User: The target is the bacterial HicB-like antitoxin of toxin-antitoxin system domain-containing protein.

Target sequence: MSQIYKLPLVLEPQPEGGYTVTCPLLPELITEGDNAQDALQNANDALAAIVEGLATLGKSLPPA

Starting nanobody, numbered sequentially along the chain: QVQLVESGGGSVQAGGSLRLSCAASGSLPSNYPMAWFRQAPGKGREGVAVITSTAYVLDAVKGRFTISQDNAKNTLYLQMNSLKPEDTAMYYCAAIFISLSPEPPNAMQLDIYWGQGTQVTVSS

Computed backbone of the complex, before any changes:
Amino acid sequence: MSQIYKLPLVLEPQPEGGYTVTCPLLPELITEGDNAQDALQNANDALAAIVEGLATLGKSLPPA
Amino acid sequence: QVQLVESGGGSVQAGGSLRLSCAASGSLPSNYPMAWFRQAPGKGREGVAVITSTAYVLDAVKGRFTISQDNAKNTLYLQMNSLKPEDTAMYYCAAIFISLSPEPPNAMQLDIYWGQGTQVTVSS
């Protein structure tokens, strides 16, 4: 039986236009996009690097 | 719904080898990171290895552990060589991806699915 953690992502508008994407419970995840769709795509692309960092540094995921 | 089932754990002497497997099923996106985490008693779950388009491993196990995946991406593997007592832990498979939440619309969230774990015990 699998467990699932759902961690919220925060989109903040930038003054120059576009959005910054962060995860309060996973501060290493920080990206940006020109609109919500771009921000999602950029966050997905960055996810590989974030998970790599957790593995490389032996870091734990935050508790649910 | 996503389901992950780990297997292949066991007891082995230091210097030995084990191969862990993780069978993934359910409603999975076409591309997503999969990873192995481990948890020793009294500690948090630390990342061990991840595979996306490329494989990455924890520095402390580099050269000893290899992560791989079958062509259909239904099964994730962790080949563990030159095992040390420090490798003793419960090993968990994880699938990690970002999704849009319907509530509220366009909200984003990070979904982390975990298996039940498989125990690896390395004696000296």
């Amino acid at each position: 039986m699998s467990q699932i953690y759902k961690l919220p992502l925060v989109l903040e508008p930038q003054p120059e236009g576009g959005y910054t994407v962060t995860c309060p419970l996973l501060p290493e995840l920080i990206t940006e996009g020109d609109n919500a769709q771009d921000a999602l795509q950029n966050a997905n692309d960055a996810l590989a690097a974030i998970v790599e960092g957790l593995a490389t540094l032996g870091k734990s995921l935050p508790p649910a | 719904q996503v389901q992950l089932v780990e297997s292949g754990g066991g007891s082995v002497q230091a210097g030995g080898s084990l191969r862990l497997s993780c069978a993934a099923s359910g409603s999975l996106p076409s591309n997503y990171p999969m990873a192995w985490f481990r948890q020793a008693p009294g500690k948090g779950r630390e990342g061990v290895a991840v595979i996306t388009s490329t494989a990455y491993v924890l520095d402390a196990v580099k050269g000893r552990f290899t992560i791989s995946q079958d062509n259909a991406k239904n099964t994730l593997y962790l080949q563990m060589n030159s095992l040390k007592p420090e490798d003793t832990a419960m090993y968990y498979c994880a699938a990690i991806f970002i999704s849009l939440s319907p509530e509220p619309p366009n909200a984003m969230q990070l979904d982390i699915y975990w298996g039940q774990g498989t125990q690896v015990t390395v004696s000296s």

Every gain, loss or lack of change discussed here is computed rather than measured, as is every structure.

What does Met108Lys in the nanobody's CDR3 do?

Model: This variant is predicted to bind worse. Met108 makes a backbone hydrogen bond with target Leu9 and rests its side chain against Leu9, Leu11, Val21 and Leu40. With lysine, the binder cannot be placed reliably, perhaps because a charge is unwelcome on that hydrophobic patch. The starting design remains the parent, the best so far.

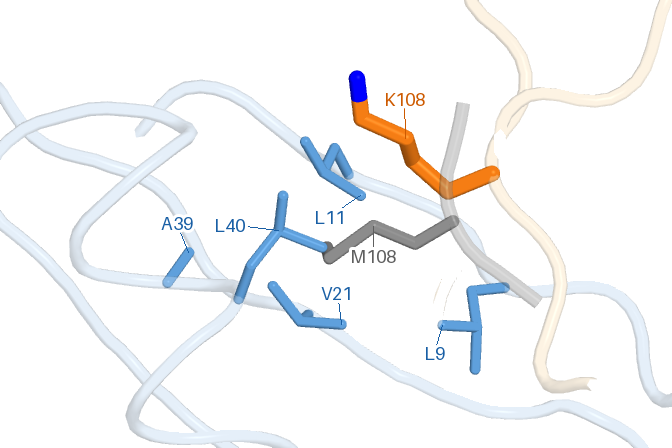
Met108Lys beside target Leu9, Leu11, Val21 and Leu40, with the old side chain gray, the new one orange and target residues blue. Only one of the repeated predictions is pictured each time, with dashes for its possible hydrogen bonds; only those that persist from model to model count as bonds in the text.

User: What about Leu110Thr, in the same loop?

Model: Computed binding goes down, so leucine stays. Leu110 pairs its backbone with target Leu7, and its side chain lies against Leu7 and Leu47. The variant's placement is uncertain, but a smaller, more polar threonine would plausibly cover those leucines less well.

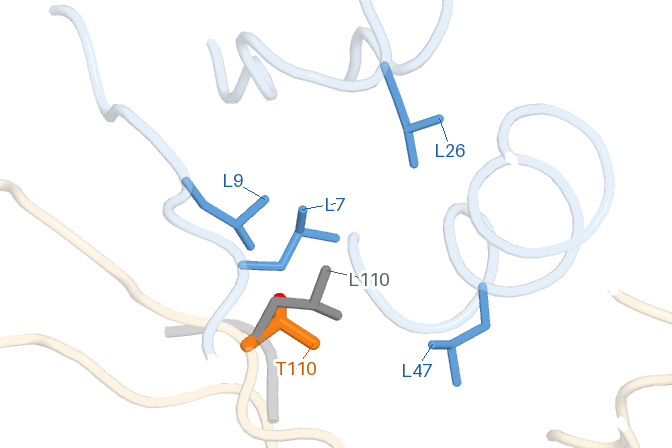
Leu110Thr with target Leu7, Leu9, Leu26 and Leu47.

User: How does Asp59Leu in CDR2 fare?

Model: It is inferior by the score and is dropped. Asp59 only grazes target Thr56, and the leucine variant has no dependable bound structure. So faint a contact does not explain the loss.

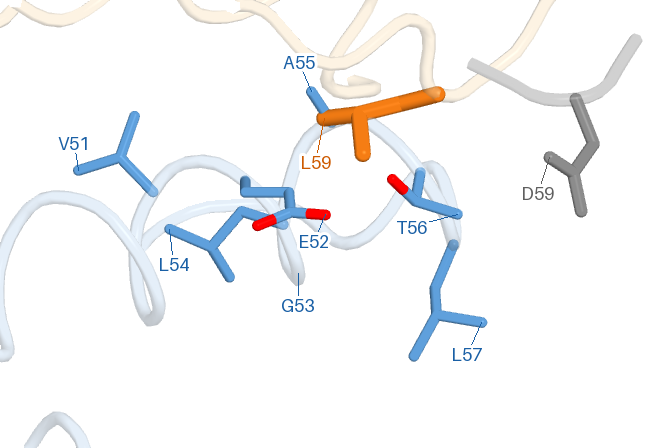
Asp59Leu, laid onto the parent's pose, near target Val51 through Leu57.

User: And Ile98Leu in CDR3?

Model: The substitution is expected to reduce affinity, leaving the parent unchanged. Ile98 sits against target Leu9 and the helix residues Leu40, Ala43 and Asn44. Leucine is just as large and similarly hydrophobic, yet yields no convincing pose, which suggests that the position of the side chain's branch matters here.

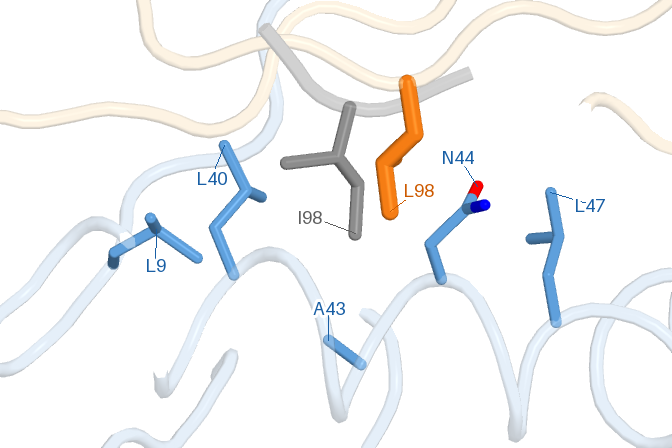
Ile98Leu among target Leu9, Leu40, Ala43, Asn44 and Leu47.

User: What happens with Leu58Val in CDR2?

Model: Predicted binding is worse, and valine is not kept. Leu58 skims the target from Ala55 to Gly58, where a helix ends. A shorter side chain might lose that light touch, but the variant's structure is too uncertain to tell.

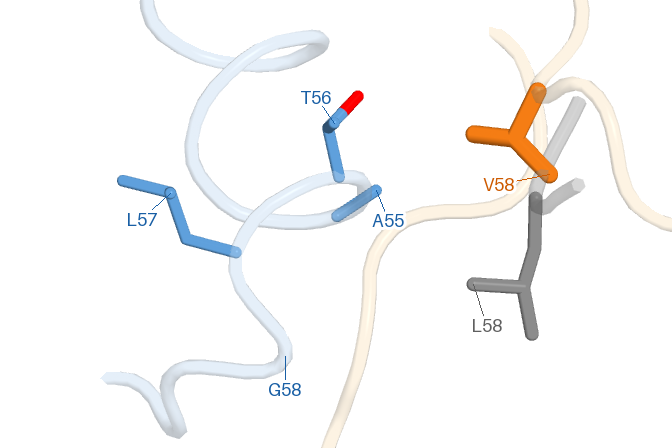
Leu58Val near target Ala55, Thr56, Leu57 and Gly58.

User: And Val57Pro, next door?

Model: Computed binding is about the same, so the parent stands. Val57 brushes target Ala55 and Thr56, whereas proline makes no lasting contact. The backbone hydrogen bond from binder Gly47 to target Lys59 also disappears, without an evident net cost.

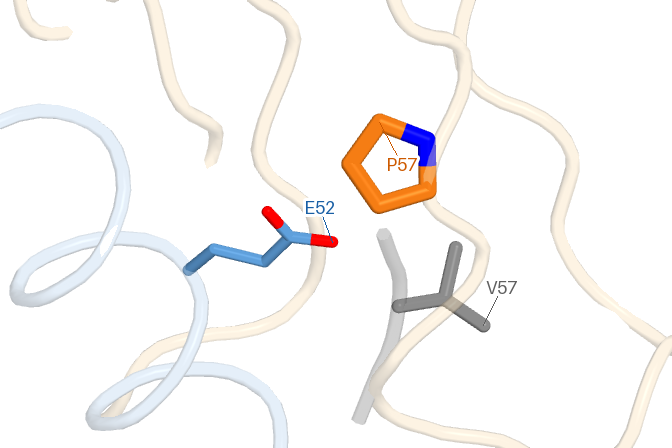
Val57Pro near target Glu52, with the parent laid onto the new pose.

User: What does Leu58Thr do?

Model: It is predicted to destabilize the complex and is set aside. Threonine settles against target Ala55, replacing leucine's glancing contacts along the helix end, while binder Gly47 loses its bond to target Lys59. That bond also went missing with the neutral Val57Pro, so its loss alone is a poor explanation.

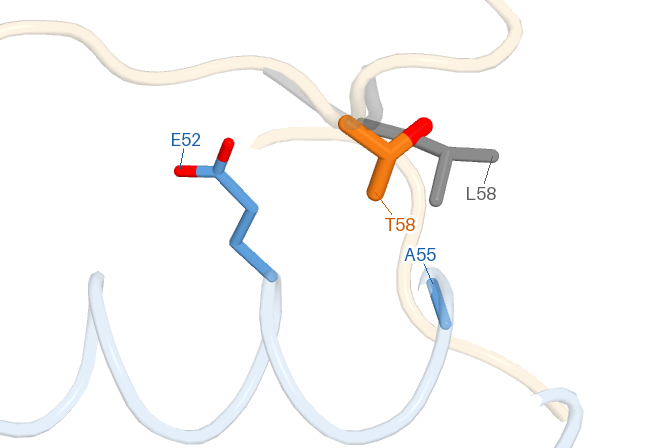
Leu58Thr near target Glu52 and Ala55, with the parent laid onto the new pose.

User: How about Val50Lys in CDR2?

Model: Computed binding falls, and valine stays. Val50 fits against Val51, Glu52 and Ala55 on the target helix. Although lysine could in principle pair with Glu52, no reliable complex emerges. A long, charged side chain probably suits this close packing less than a compact, nonpolar one.

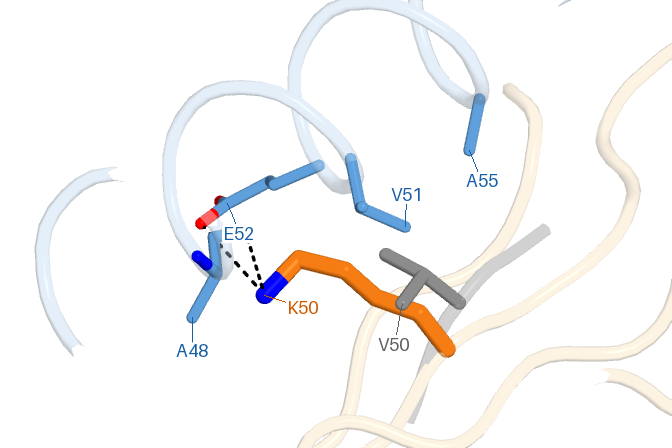
Val50Lys facing target Ala48, Val51, Glu52 and Ala55.

User: What comes of Pro33Val in CDR1?

Model: Expected affinity hardly changes, and the parent is retained. Pro33 just reaches target Ala48 and Val51, while valine presses against Leu47 and Val51. Binder Asn31 also gains packing and hydrogen bonds with target Asn44. However, framework Arg45, Glu46 and Gly47 lose their contacts with target Ser60, Gly58 and Lys59, respectively, so gains in one region may cancel losses in another.

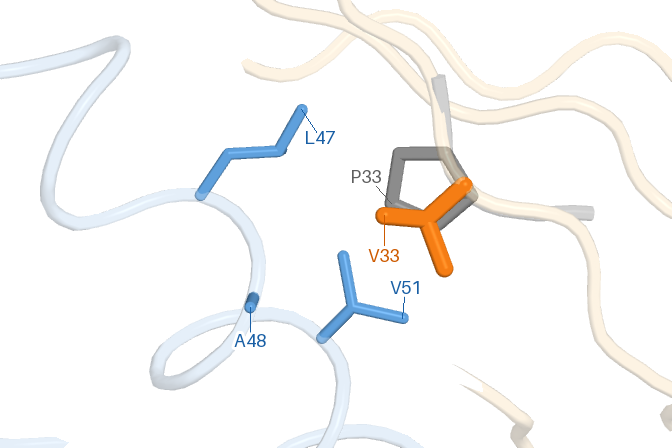
Pro33Val beside target Leu47, Ala48 and Val51.

User: Back in CDR3, what about Ile98Phe?

Model: This variant is predicted to bind worse and is discarded. Isoleucine's contacts with target Leu9, Leu40, Ala43 and Asn44 give way to an uncertain arrangement. The aromatic ring may be too bulky for that space.

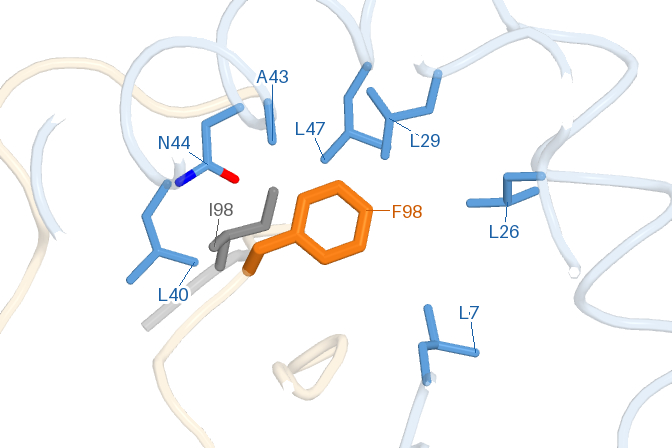
Ile98Phe with target Leu7, Leu26, Leu29, Leu40, Ala43, Asn44 and Leu47.

User: And Ile98Thr?

Model: It is inferior by the score, so isoleucine remains. No trustworthy pose shows how threonine would meet the same target patch. It keeps isoleucine's branch at the beta carbon but is smaller and polar. Taken with leucine and phenylalanine, this suggests that shape, size and hydrophobicity all matter here.

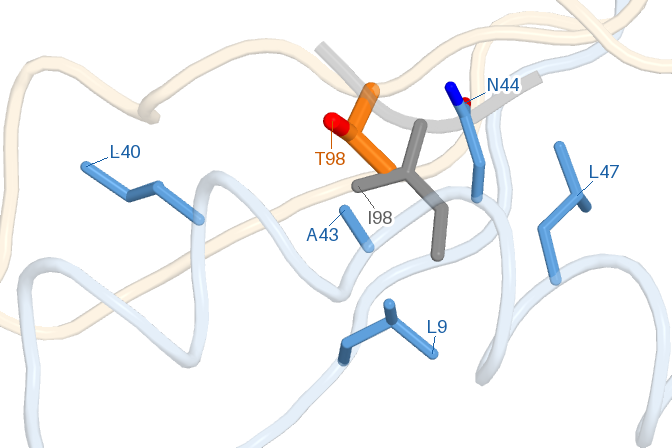
Ile98Thr among target Leu9, Leu40, Ala43, Asn44 and Leu47.

User: What does Met108Gly do?

Model: Computed binding goes up, and this variant becomes the parent. Glycine gives up methionine's packing against target Leu9, Leu11, Val21 and Leu40 but keeps the backbone hydrogen bond with Leu9. Elsewhere, binder Arg45 gains a backbone-to-backbone bond with target Ser60, and binder Ile98 loses touch with target Leu40.

The contacts do not readily explain the gain. Glycine's flexibility may let the loop pair with the target under less strain. Since methionine's packing is dispensable, lysine's trouble probably lay in what it introduced, such as its charge.

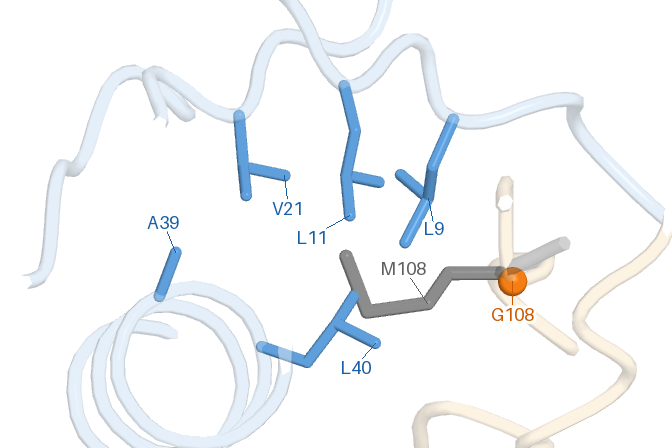
Met108Gly beside target Leu9, Leu11, Val21 and Leu40.

User: On that parent, how does Asp111Lys in CDR3 fare?

Model: It is predicted to bind far worse and is rejected. Asp111 makes only marginal contact with target Tyr5 and Lys6, and the lysine variant cannot be positioned with confidence. Reversing the charge next to Lys6 may create repulsion in the middle of the paired strands.

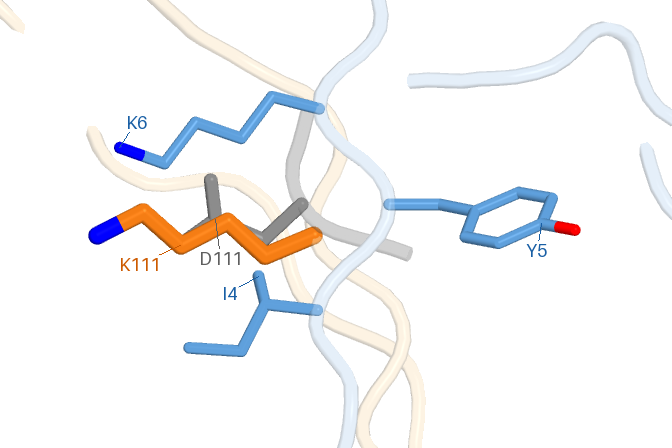
Asp111Lys alongside target Ile4, Tyr5 and Lys6.

User: What about Val57Tyr in CDR2?

Model: Affinity is expected to drop, so valine is kept. Neither valine in this parent nor tyrosine in the variant touches the target consistently. Binder Arg45 loses its backbone-to-backbone bond with target Ser60, hinting at an indirect effect, but the cause is unclear.

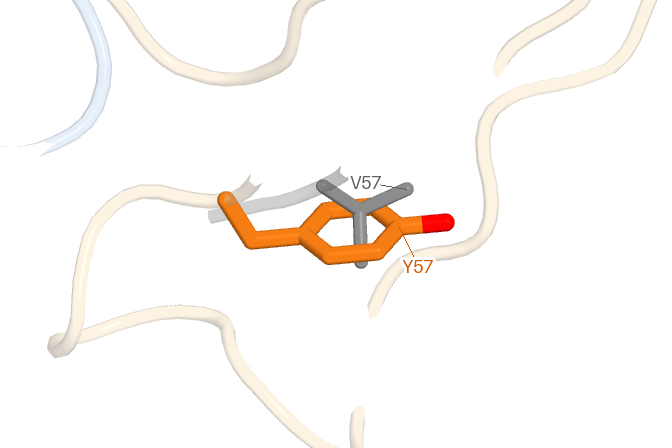
Val57Tyr, with no target residue close enough to be drawn.

User: And Leu58Ile?

Model: Computed binding goes down, and the parent holds. Isoleucine leans on target Ala55, where leucine only brushed Ala55 and Thr56, and binder Trp114 gains contacts with target Ser2 and Gln3. Against that, binder Arg45 loses its backbone pairing with target Ser60, and binder Glu46 and Ile112 part from target Gly58 and Leu7, respectively. All three replacements tried here branch at the beta carbon, which this stretch of backbone may tolerate poorly.

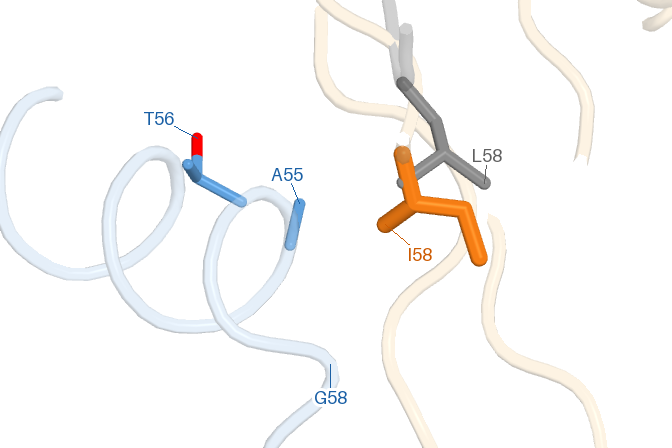
Leu58Ile near target Ala55, Thr56 and Gly58.

User: What happens with Leu110Ile in CDR3?

Model: It is predicted to stabilize the complex and joins Met108Gly in the parent. Isoleucine preserves the backbone bond with target Leu7 and the packing against Leu7 and Leu47, and also reaches Leu9 and Cys23. Binder Asp111 picks up target Ile4, although binder Arg45 loses its backbone pairing with target Ser60 and binder Thr52 leaves target Ala48. Better filling of the hydrophobic pocket is the likely benefit. Threonine's poor result suggests that beta branching alone is not enough.

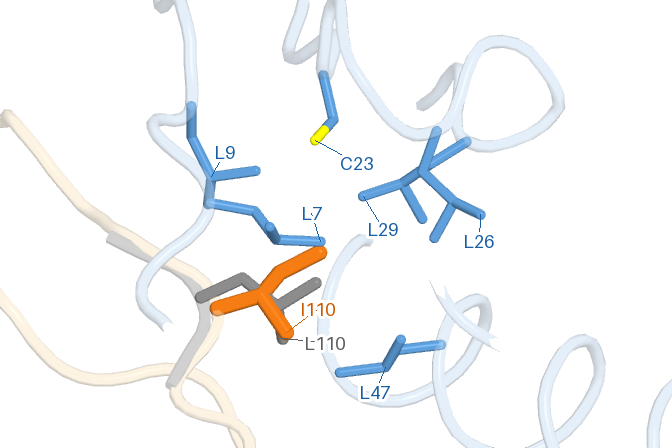
Leu110Ile among target Leu7, Leu9, Cys23, Leu26, Leu29 and Leu47.

User: How about Tyr56His in CDR2?

Model: This substitution is expected to enhance affinity and is carried forward too. Both rings lie against target Glu52, so the contacts do not account for the difference. A smaller ring that can carry positive charge may suit the acidic neighbor, though no new hydrogen bond or salt bridge from histidine is modelled.

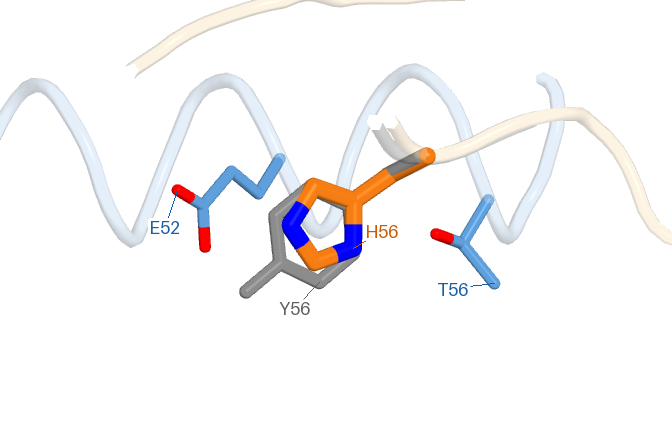
Tyr56His beside target Glu52 and Thr56.

User: And Gln109Phe in CDR3?

Model: The variant is about level with the parent by the score and is not adopted. Glutamine rests on target Lys6, and phenylalanine extends that contact to Leu7 and Pro8. Binder Asp111 gains packing and a salt bridge with target Lys6, and binder Thr52 regains target Ala48. Why these extra contacts bring no predicted benefit is not apparent.

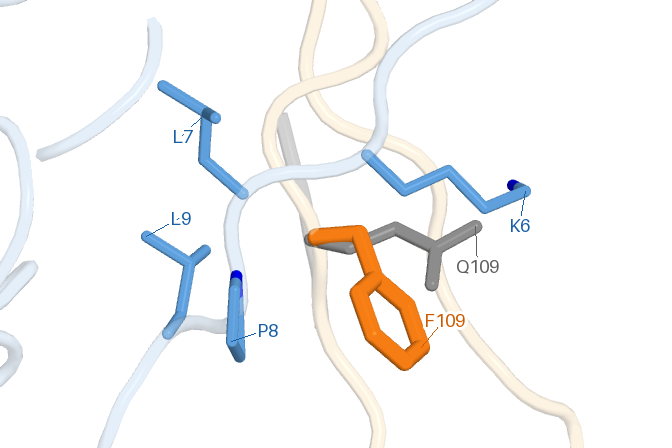
Gln109Phe alongside target Lys6, Leu7, Pro8 and Leu9.

User: Which design is best overall?

Model: The Tyr56His/Met108Gly/Leu110Ile variant, which is predicted to bind far better than the starting nanobody and has a confidently modelled interface.

Its sequence: QVQLVESGGGSVQAGGSLRLSCAASGSLPSNYPMAWFRQAPGKGREGVAVITSTAHVLDAVKGRFTISQDNAKNTLYLQMNSLKPEDTAMYYCAAIFISLSPEPPNAGQIDIYWGQGTQVTVSS

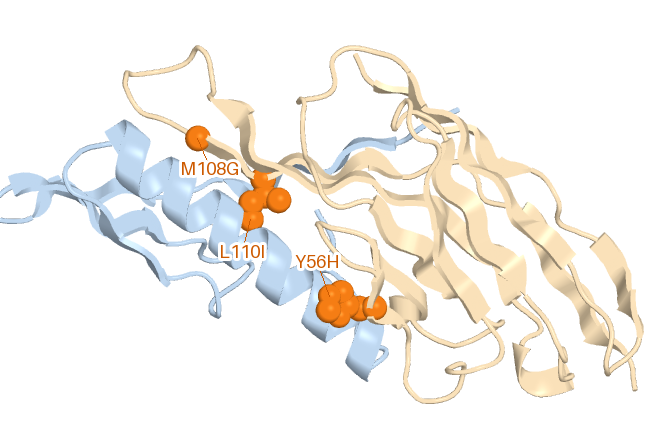
The whole final complex, with the target pale blue, the binder pale orange and the substituted positions shown as orange spheres.

User: What does this target want from a binder?

Model: The predictions favor a CDR3 that runs along the target's N-terminal strand and continues into the framework. Binder Gly108, Ile110, Ile112 and Trp114 pair their backbones with target Leu9, Leu7, Tyr5 and Gln3, respectively. Glycine does best of the residues tried at binder position 108, and isoleucine does best at 98 and 110, where hydrophobic side chains fit between the target's strand and helix. Aspartate is strongly preferred to lysine at 111, while 109 accepts glutamine or phenylalanine.

Along the helix, the modelled interface uses nonpolar Val50 and Ile96 from the binder, with histidine preferred to tyrosine at 56, beside target Glu52. Binder Phe37, Ile96, Ile112 and Trp114 gather around target Leu61, though those positions were not varied.

The predictions argue against lysine at binder positions 50, 108 and especially 111, threonine at 98 or 110, and leucine or phenylalanine at 98. At the edge of the interface, they also disfavor tyrosine at 57, beta-branched residues at 58 and leucine at 59. Overall, they favor intact backbone pairing and well-shaped hydrophobic side chains over simply adding contacts.